User: How can a small protein grip a mostly helical surface where exposed aromatic rings sit among charged and polar side chains? The target is a transcriptional repressor from Sphingobacterium, and the binder has 70 residues.

Target sequence: MYERIISAMQEKGIIISQKRIWIVEAICRAGNVCDVEEFWLSLRKRHPISWATTYNTLRVLHDYGILEKEVSGSKSIAYYVNDEAKD

Starting binder: PPRVTREGADEFIEALLNLLSSASEERVRRAAAETRRDLEGPDHAAYWAGVDWDEFEEQLLRKRRRRRAQ

Modelled complex:
């Protein structure tokens, strides 16, 4: 999964920064991003990454079709890896 | 390449206010400045190009005041 996400980012011309690598690794560990704030709180225990960088990276990956987005409840956003990007 | 839409920016502002739900006005101003600094960086600048960051802060504070009045 990690390698396919990184390859999709490279193919689409998305910048591969260390912070974005950390975020992709965290996506792979979590499987799905069920709550962006909870995801960020867990991620920041390992790495010095801001909430804004985390949130926007997930949004960018969604905009490029690598992640799919689901809005649940009143304000929760969830992300999951697109099956096509897994291929 | 994608750029943030008005709807996307509004969604981001709402998410940031959720994160800062108990924060003072001064803390929210600092968060807006930190957000601007992060999103003007090389990873994000193209996606957020054209955003009026003064308007962003104004909207953030206005929506905060509206939430508190409810």
């Amino acid at each position: 999964m990690y390698e396919r996400i990184i390859s999709a980012m490279q193919e689409k011309g998305i910048i591969i920064s260390q912070k974005r690598i950390w975020i992709v690794e965290a996506i792979c560990r979590a499987g799905n991003v069920c709550d962006v704030e909870e995801f960020w709180l867990s991620l920041r225990k390992r790495h010095p990454i801001s909430w804004a960088t985390t949130y926007n990276t997930l949004r960018v990956l969604h905009d490029y079709g690598i992640l799919e987005k689901e809005v649940s409840g009143s304000k929760s956003i969830a992300y999951y890896v697109n099956d096509e990007a897994k291929d | 390449p994608p750029r943030v839409t008005r709807e996307g920016a509004d969604e981001f502002i709402e998410a940031l206010l959720n994160l800062l739900s108990s924060a003072s006005e001064e803390r929210v101003r600092r968060a807006a400045a930190e957000t601007r600094r992060d999103l003007e960086g090389p990873d994000h600048a193209a996606y957020w190009a054209g955003v009026d960051w003064d308007e962003f802060e104004e909207q953030l504070l206005r929506k905060r005041r509206r939430r508190r009045a409810q």

Model: It has to cover the rings while giving nearby polar groups partners to replace the water they lose. In the starting model, the binder's first helix lies against target W51 and Y55, and the loop after its second helix reaches target R20, N56 and D63. All structures and binding effects here are computed, not measured, and may be mistaken.

User: Can D43N be regarded as beneficial for engaging the target?

Model: No, it is predicted to be highly detrimental. Binder loop residue D43 hydrogen-bonds to target S17 and forms a salt bridge and a backbone hydrogen bond with target R20. Asparagine is similar in size but neutral, and the mutant cannot be placed reliably, which suggests that the charge matters.

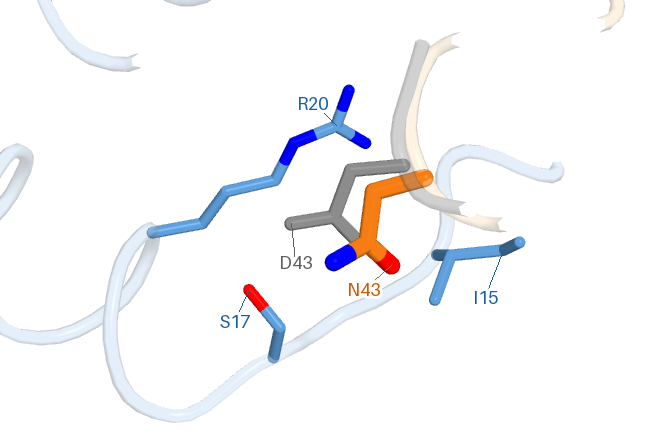
D43N near target I15, S17 and R20, with the old side chain gray, the new one orange and target residues blue. Here and below, any dashes link polar atoms that lie close in one sampled model; the text goes by what most predictions agree on, which may be fewer bonds.

User: Tell me plainly whether W48F helps or harms binding.

Model: Neither, really, in the prediction, so the parent sequence stays. Binder loop residue W48 rests against target N56 and hydrogen-bonds to it. Phenylalanine keeps the contact but lacks the donor. Binder H44 also loses its bond to N56, while binder F12 gains contact there, perhaps compensating.

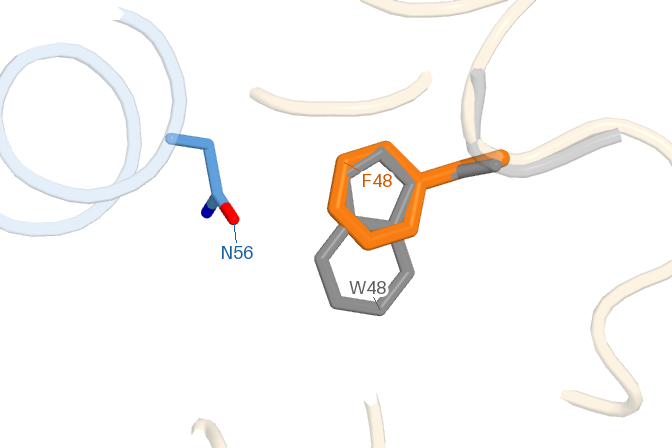
W48F beside target N56.

User: Explain what L19F does to binding.

Model: It leaves predicted binding about unchanged and is not kept. Either side chain at this first-helix position meets target E37, W40 and W51, so the patch seems to accept a larger hydrophobic group without rewarding it.

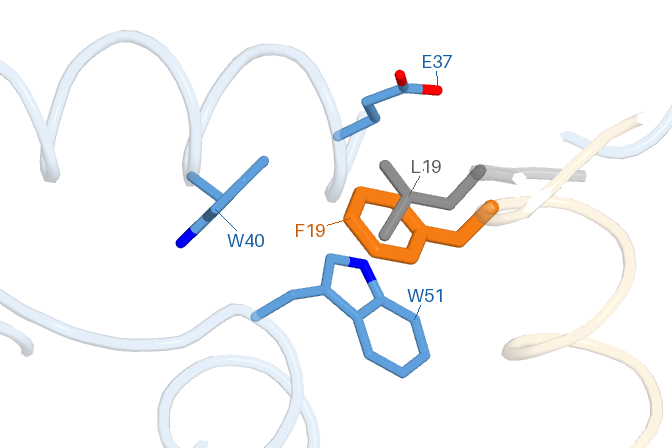
L19F against target E37, W40 and W51.

User: Claim: L19N+Y47R binds better than the parent sequence. Agree or disagree?

Model: Disagree; it is predicted to bind worse, with no dependable bound arrangement. Binder position 19 puts a polar amide where leucine covers the target's tryptophans. The binder's loop also gives up Y47, which touches target R59, V60 and D63 and hydrogen-bonds to the last. Either mutation could be responsible.

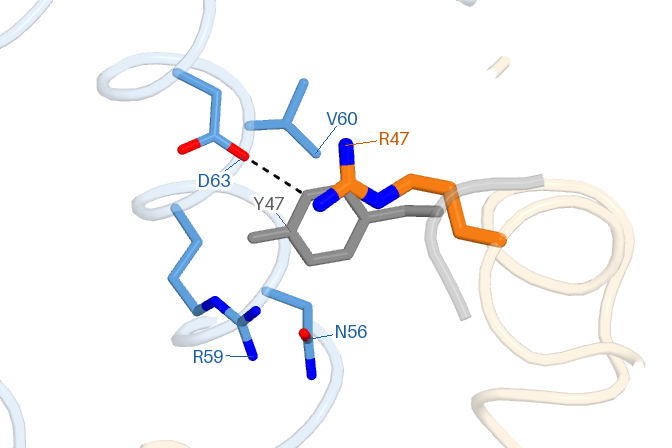
Y47R near target N56, R59, V60 and D63.

User: Is P2L+K63E bad news for binding?

Model: No, it's very good news in the prediction, and this mutant becomes the parent sequence. Binder L2 keeps proline's contacts with target D63 and Y64 and adds a backbone hydrogen bond to Y64, possibly because leucine has the backbone NH that proline lacks. Binder position 63, in the third helix, makes no lasting target contact either way. The gain comes despite losing the bond from binder G8 to target R59, and neither mutation can take sole credit.

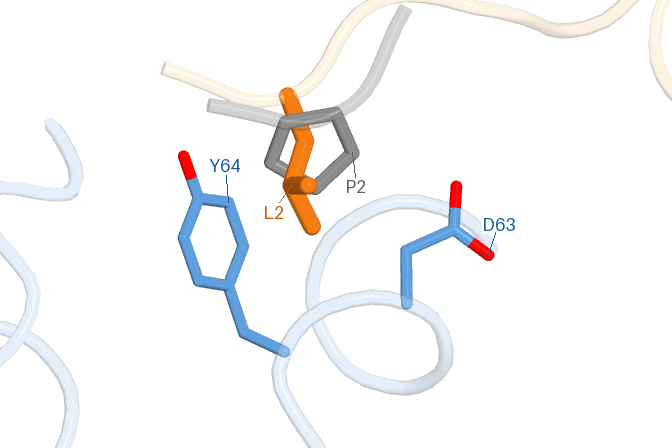
P2L beside target D63 and Y64.

User: Can E11M+Y47L be considered beneficial?

Model: No, it is computed to be strongly detrimental. Binder E11, on the first helix, forms salt bridges with target R59 and K69 and a hydrogen bond with target Y55, whereas methionine only grazes that area. Binder L47 loses tyrosine's bond to target D63 and most of its packing. Both mutations remove polar pairings, a plausible cause.

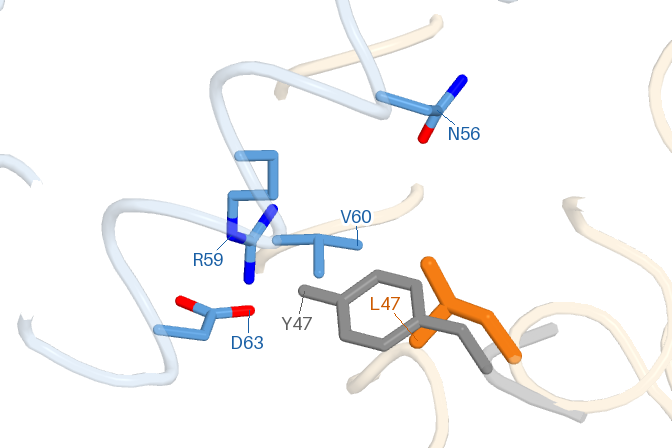
Y47L near target N56, R59, V60 and D63.

User: Does A15M+L39K help or harm?

Model: It harms predicted binding badly, leaving no trustworthy placement. Binder A15 sits against target W51 and Y55, where methionine may be too large. Binder L39, on the second helix, touches target N56, where lysine may bury an unpaired charge. Their effects cannot be separated here.

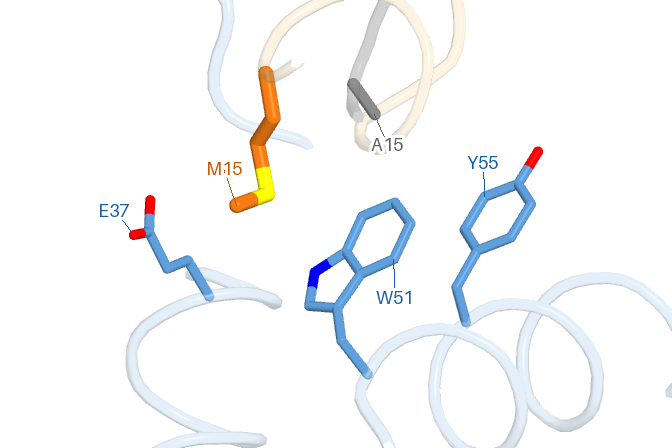
A15M near target E37, W51 and Y55.

User: What does L2I do to binding?

Model: It enhances predicted binding and joins K63E in the parent sequence. Isoleucine retains the contacts with target D63 and Y64, including the backbone bond. Elsewhere, binder G8 regains its backbone bond to target R59, and binder H44 gains a hydrogen bond to target R20. Branching close to the backbone may steady this end of the chain.

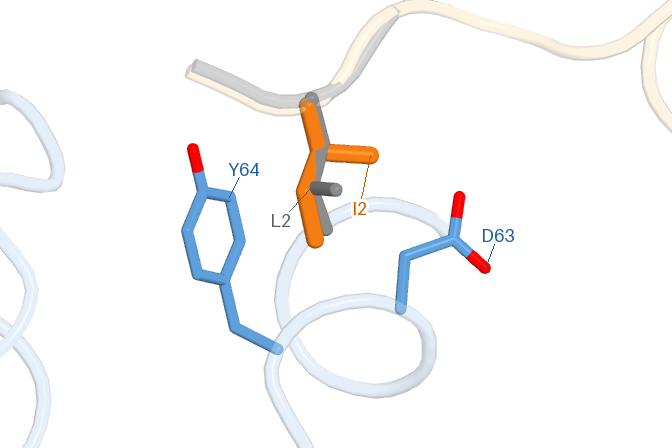
L2I beside target D63 and Y64.

User: Claim: P1H+E11Y improves on the parent sequence. Agree or disagree?

Model: Disagree; its computed binding is far worse and its position uncertain. Binder P1 only brushes target Y64, while binder E11 pairs with target R59 and K69 and touches I77. Losing that carboxylate is the likelier explanation, though histidine could contribute.

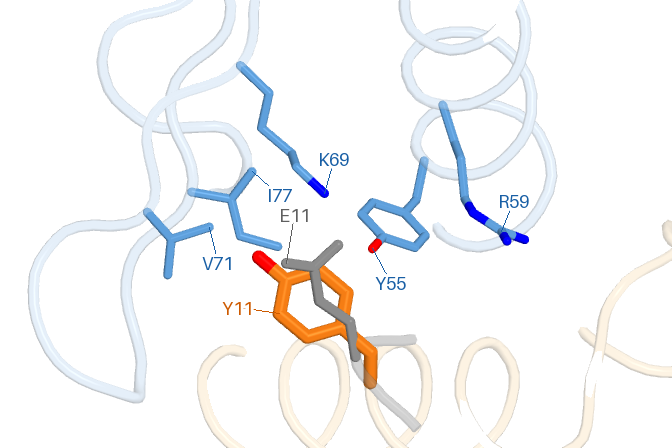
E11Y among target Y55, R59, K69 and I77.

User: Is W48F bad news in the present parent sequence?

Model: Yes, here it is predicted to weaken binding. Phenylalanine again touches target N56 without hydrogen-bonding, but now binder F12, A15 and L16 also lose contact with target W51. A mutation tolerated in one background can be costly in another.

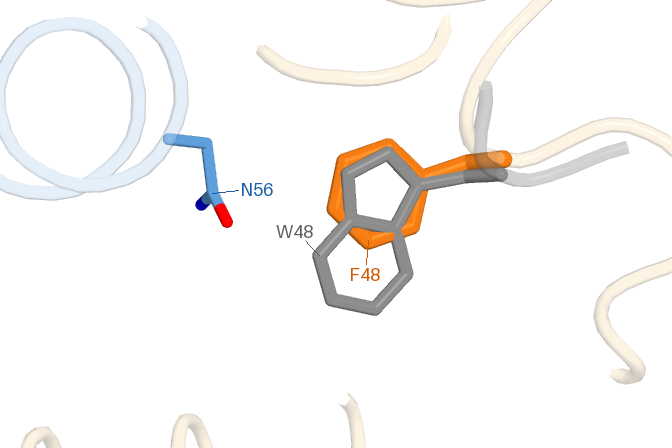
W48F next to target N56.

User: Can H44Y be regarded as beneficial?

Model: No, the predicted effect is severely detrimental. Binder loop residue H44 hydrogen-bonds to target R20 and N56 and leans on T53. Tyrosine lies against R20 and T53 but makes neither bond, probably because its longer ring puts the polar group elsewhere.

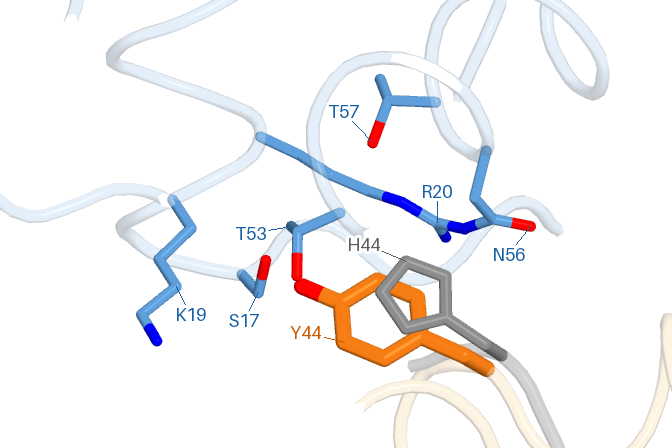
H44Y near target R20, T53 and N56.

User: Tell me whether D38S+H44Q helps or harms.

Model: It harms modelled binding greatly, and no convincing complex emerges. Binder D38, on the second helix, hydrogen-bonds to target S50, which the shorter serine might not reach. Flexible glutamine may also be a poor substitute for the binder's histidine ring. Either could account for the loss.

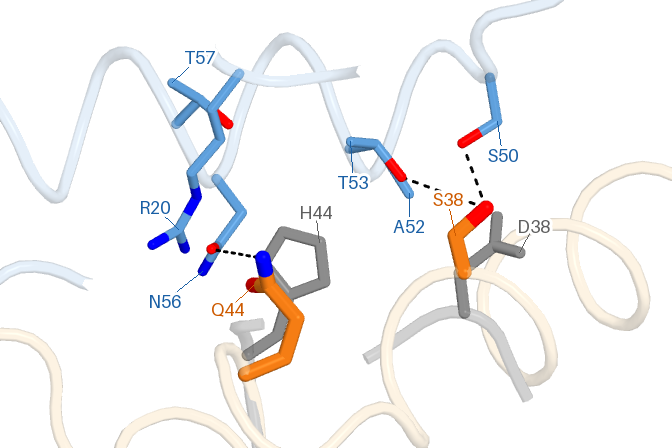
D38S+H44Q near target R20, S50, T53 and N56.

User: Explain the effect of L16A.

Model: It leaves expected binding about the same and is not carried forward. Alanine still reaches target W51 from the first helix, so leucine's bulk seems dispensable here, although binder H44 loses its bond to target R20.

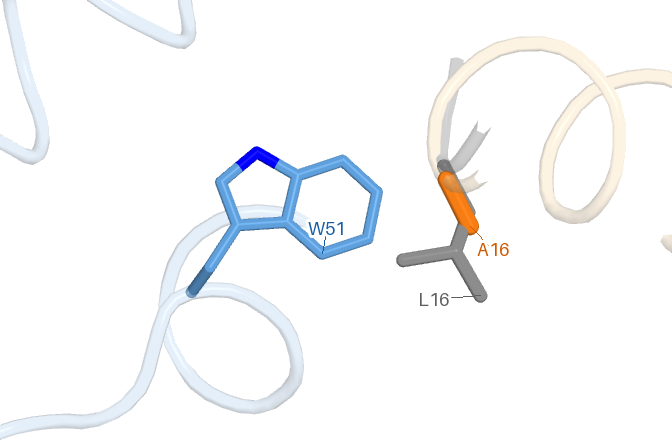
L16A beside target W51.

User: Claim: the L39R mutant is a better binder than the parent sequence. Agree?

Model: Disagree; it is predicted to bind far worse and has no reliable docking position. Binder L39 nestles against target N56, and a long, charged side chain probably fits poorly there. That makes lysine a suspect in A15M+L39K, without clearing methionine.

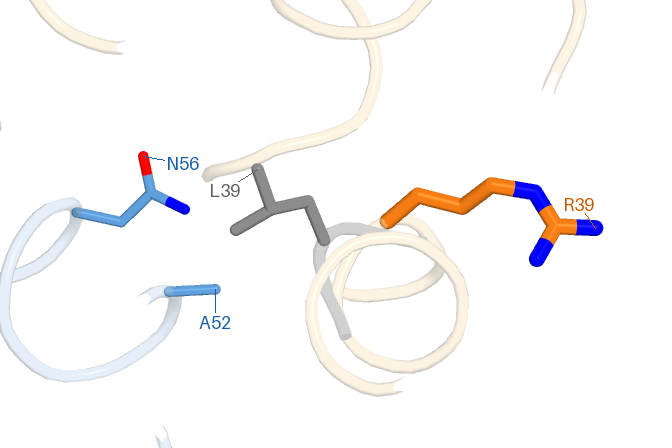
L39R near target A52 and N56.

User: Is W48N bad news?

Model: Yes, very bad news for predicted binding. Asparagine hardly reaches target N56, losing tryptophan's hydrogen bond and close packing, and binder E11 loses its salt bridge to target R59. Since phenylalanine costs less, ring bulk appears to matter as well as the donor.

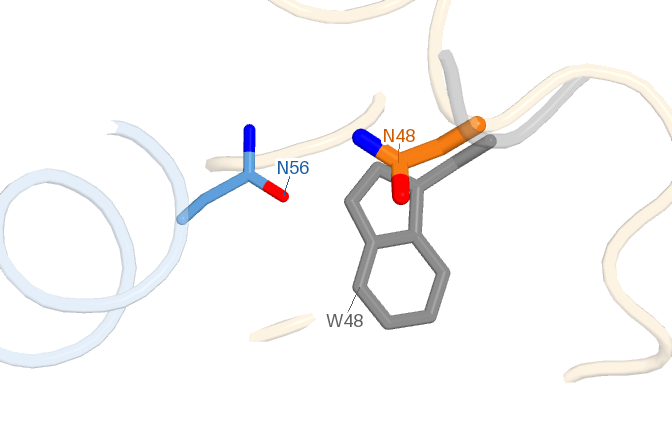
W48N beside target N56.

User: Can F12Y be counted as beneficial?

Model: No, it is modelled as very detrimental. Binder F12, on the first helix, fits among target W51, A52, Y55 and N56. Tyrosine keeps only A52 and Y55, and binder A15 and L16 come away from W51 too. There may be no room for the hydroxyl.

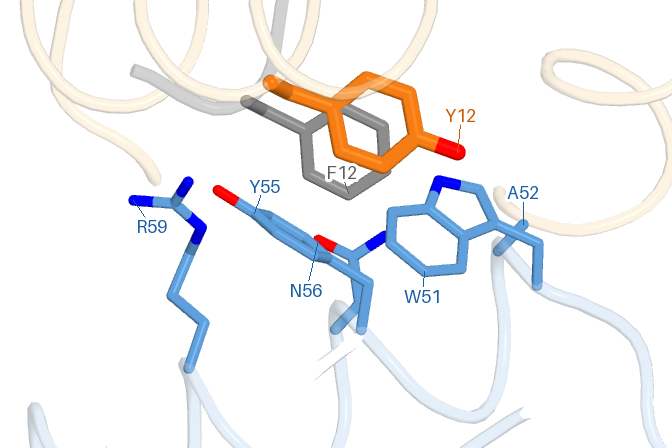
F12Y among target W51, A52, Y55 and N56.

User: Plainly, does P1V+L16A help or harm?

Model: It harms predicted binding substantially. Binder V1 skims target Y64 as proline does, and binder A16 still meets target W51, so the contacts don't explain it. Because L16A alone is about neutral, suspicion falls on P1V or the combination.

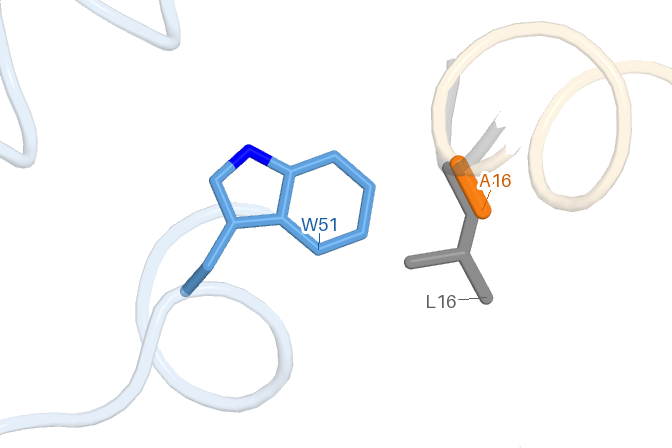
L16A against target W51.

User: Explain what I2S+G8Q does.

Model: It sharply impairs computed binding. Binder S2 loses isoleucine's hold on target D63 and Y64. On the first helix, Q8 only grazes target R59 and D63, without glycine's backbone bond, and binder E11 loses its salt bridge to target K69. Lost hydrophobic contact and added bulk could each contribute.

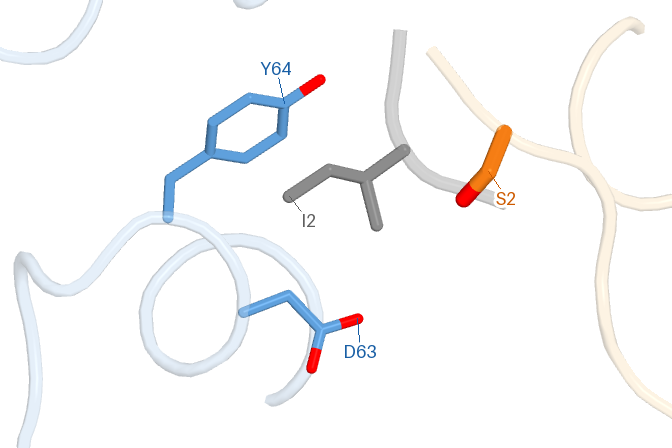
I2S near target D63 and Y64.

User: Claim: P1L+I2V binds better than the parent sequence. Agree or disagree?

Model: Disagree; it is expected to bind far worse. Neither new residue stays in contact with the target, the bond to target Y64 disappears, and the binder shifts position. Valine may be too short to anchor this end, but P1L could also be the cause.

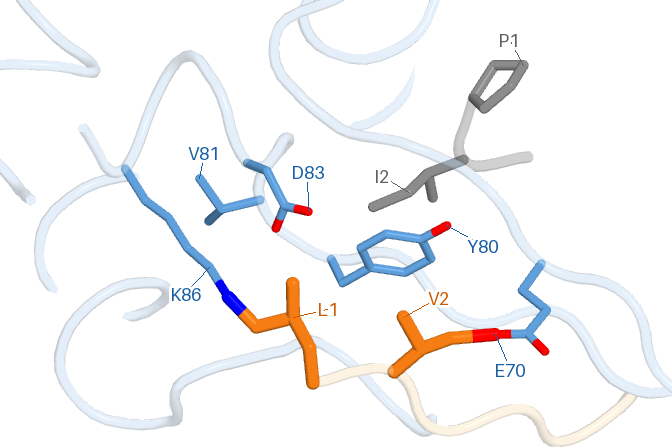
P1L+I2V, with the old binder overlaid on the new pose, near target E70, Y80, V81, D83 and K86.

User: Which design comes out best, and what does this target want from a binder?

Model: The best carries P2I+K63E relative to the start. It is predicted to bind far better, with a confidently modelled interface.

Final binder: PIRVTREGADEFIEALLNLLSSASEERVRRAAAETRRDLEGPDHAAYWAGVDWDEFEEQLLRERRRRRAQ

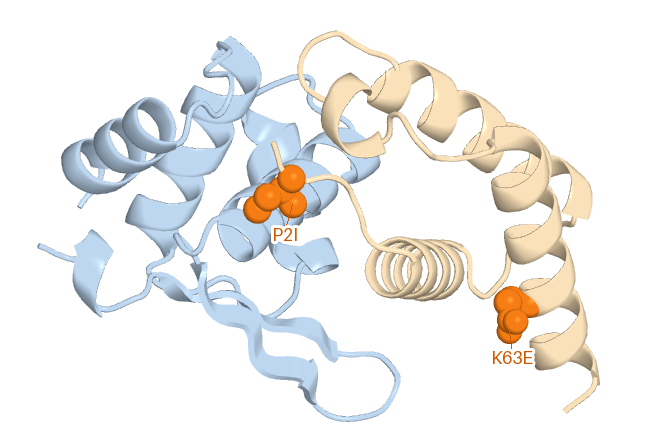
The final complex, with the target pale blue, the binder pale orange and the side chains of P2I+K63E as orange spheres.

The predictions favor a hydrophobic residue at binder position 2, isoleucine over leucine, lying against target D63 and Y64 with its backbone bonded to Y64. Along the first helix, they favor F12 and small A15 against target W51 and Y55, and a hydrophobic residue at 19 over target W40 and W51. Binder positions 16 and 19 allow some change in size.

Around that patch, they favor matched polar groups: binder E11 between target R59 and K69, binder D43 by target S17 and R20, binder D38 by target S50, and the backbone of binder G8 by target R59. Target N56 is best surrounded by binder L39, H44, W48 and Y47, the last also bonding to target D63. The preferences at binder positions 8, 11, 15, 38 and 47 are less certain because they rest on paired mutations.

The predictions argue against neutralizing binder D43, putting a positive charge at 39, placing tyrosine at 12 or 44, or shrinking W48. Every mutant replacing binder P1 also fares poorly, though none tests that change alone.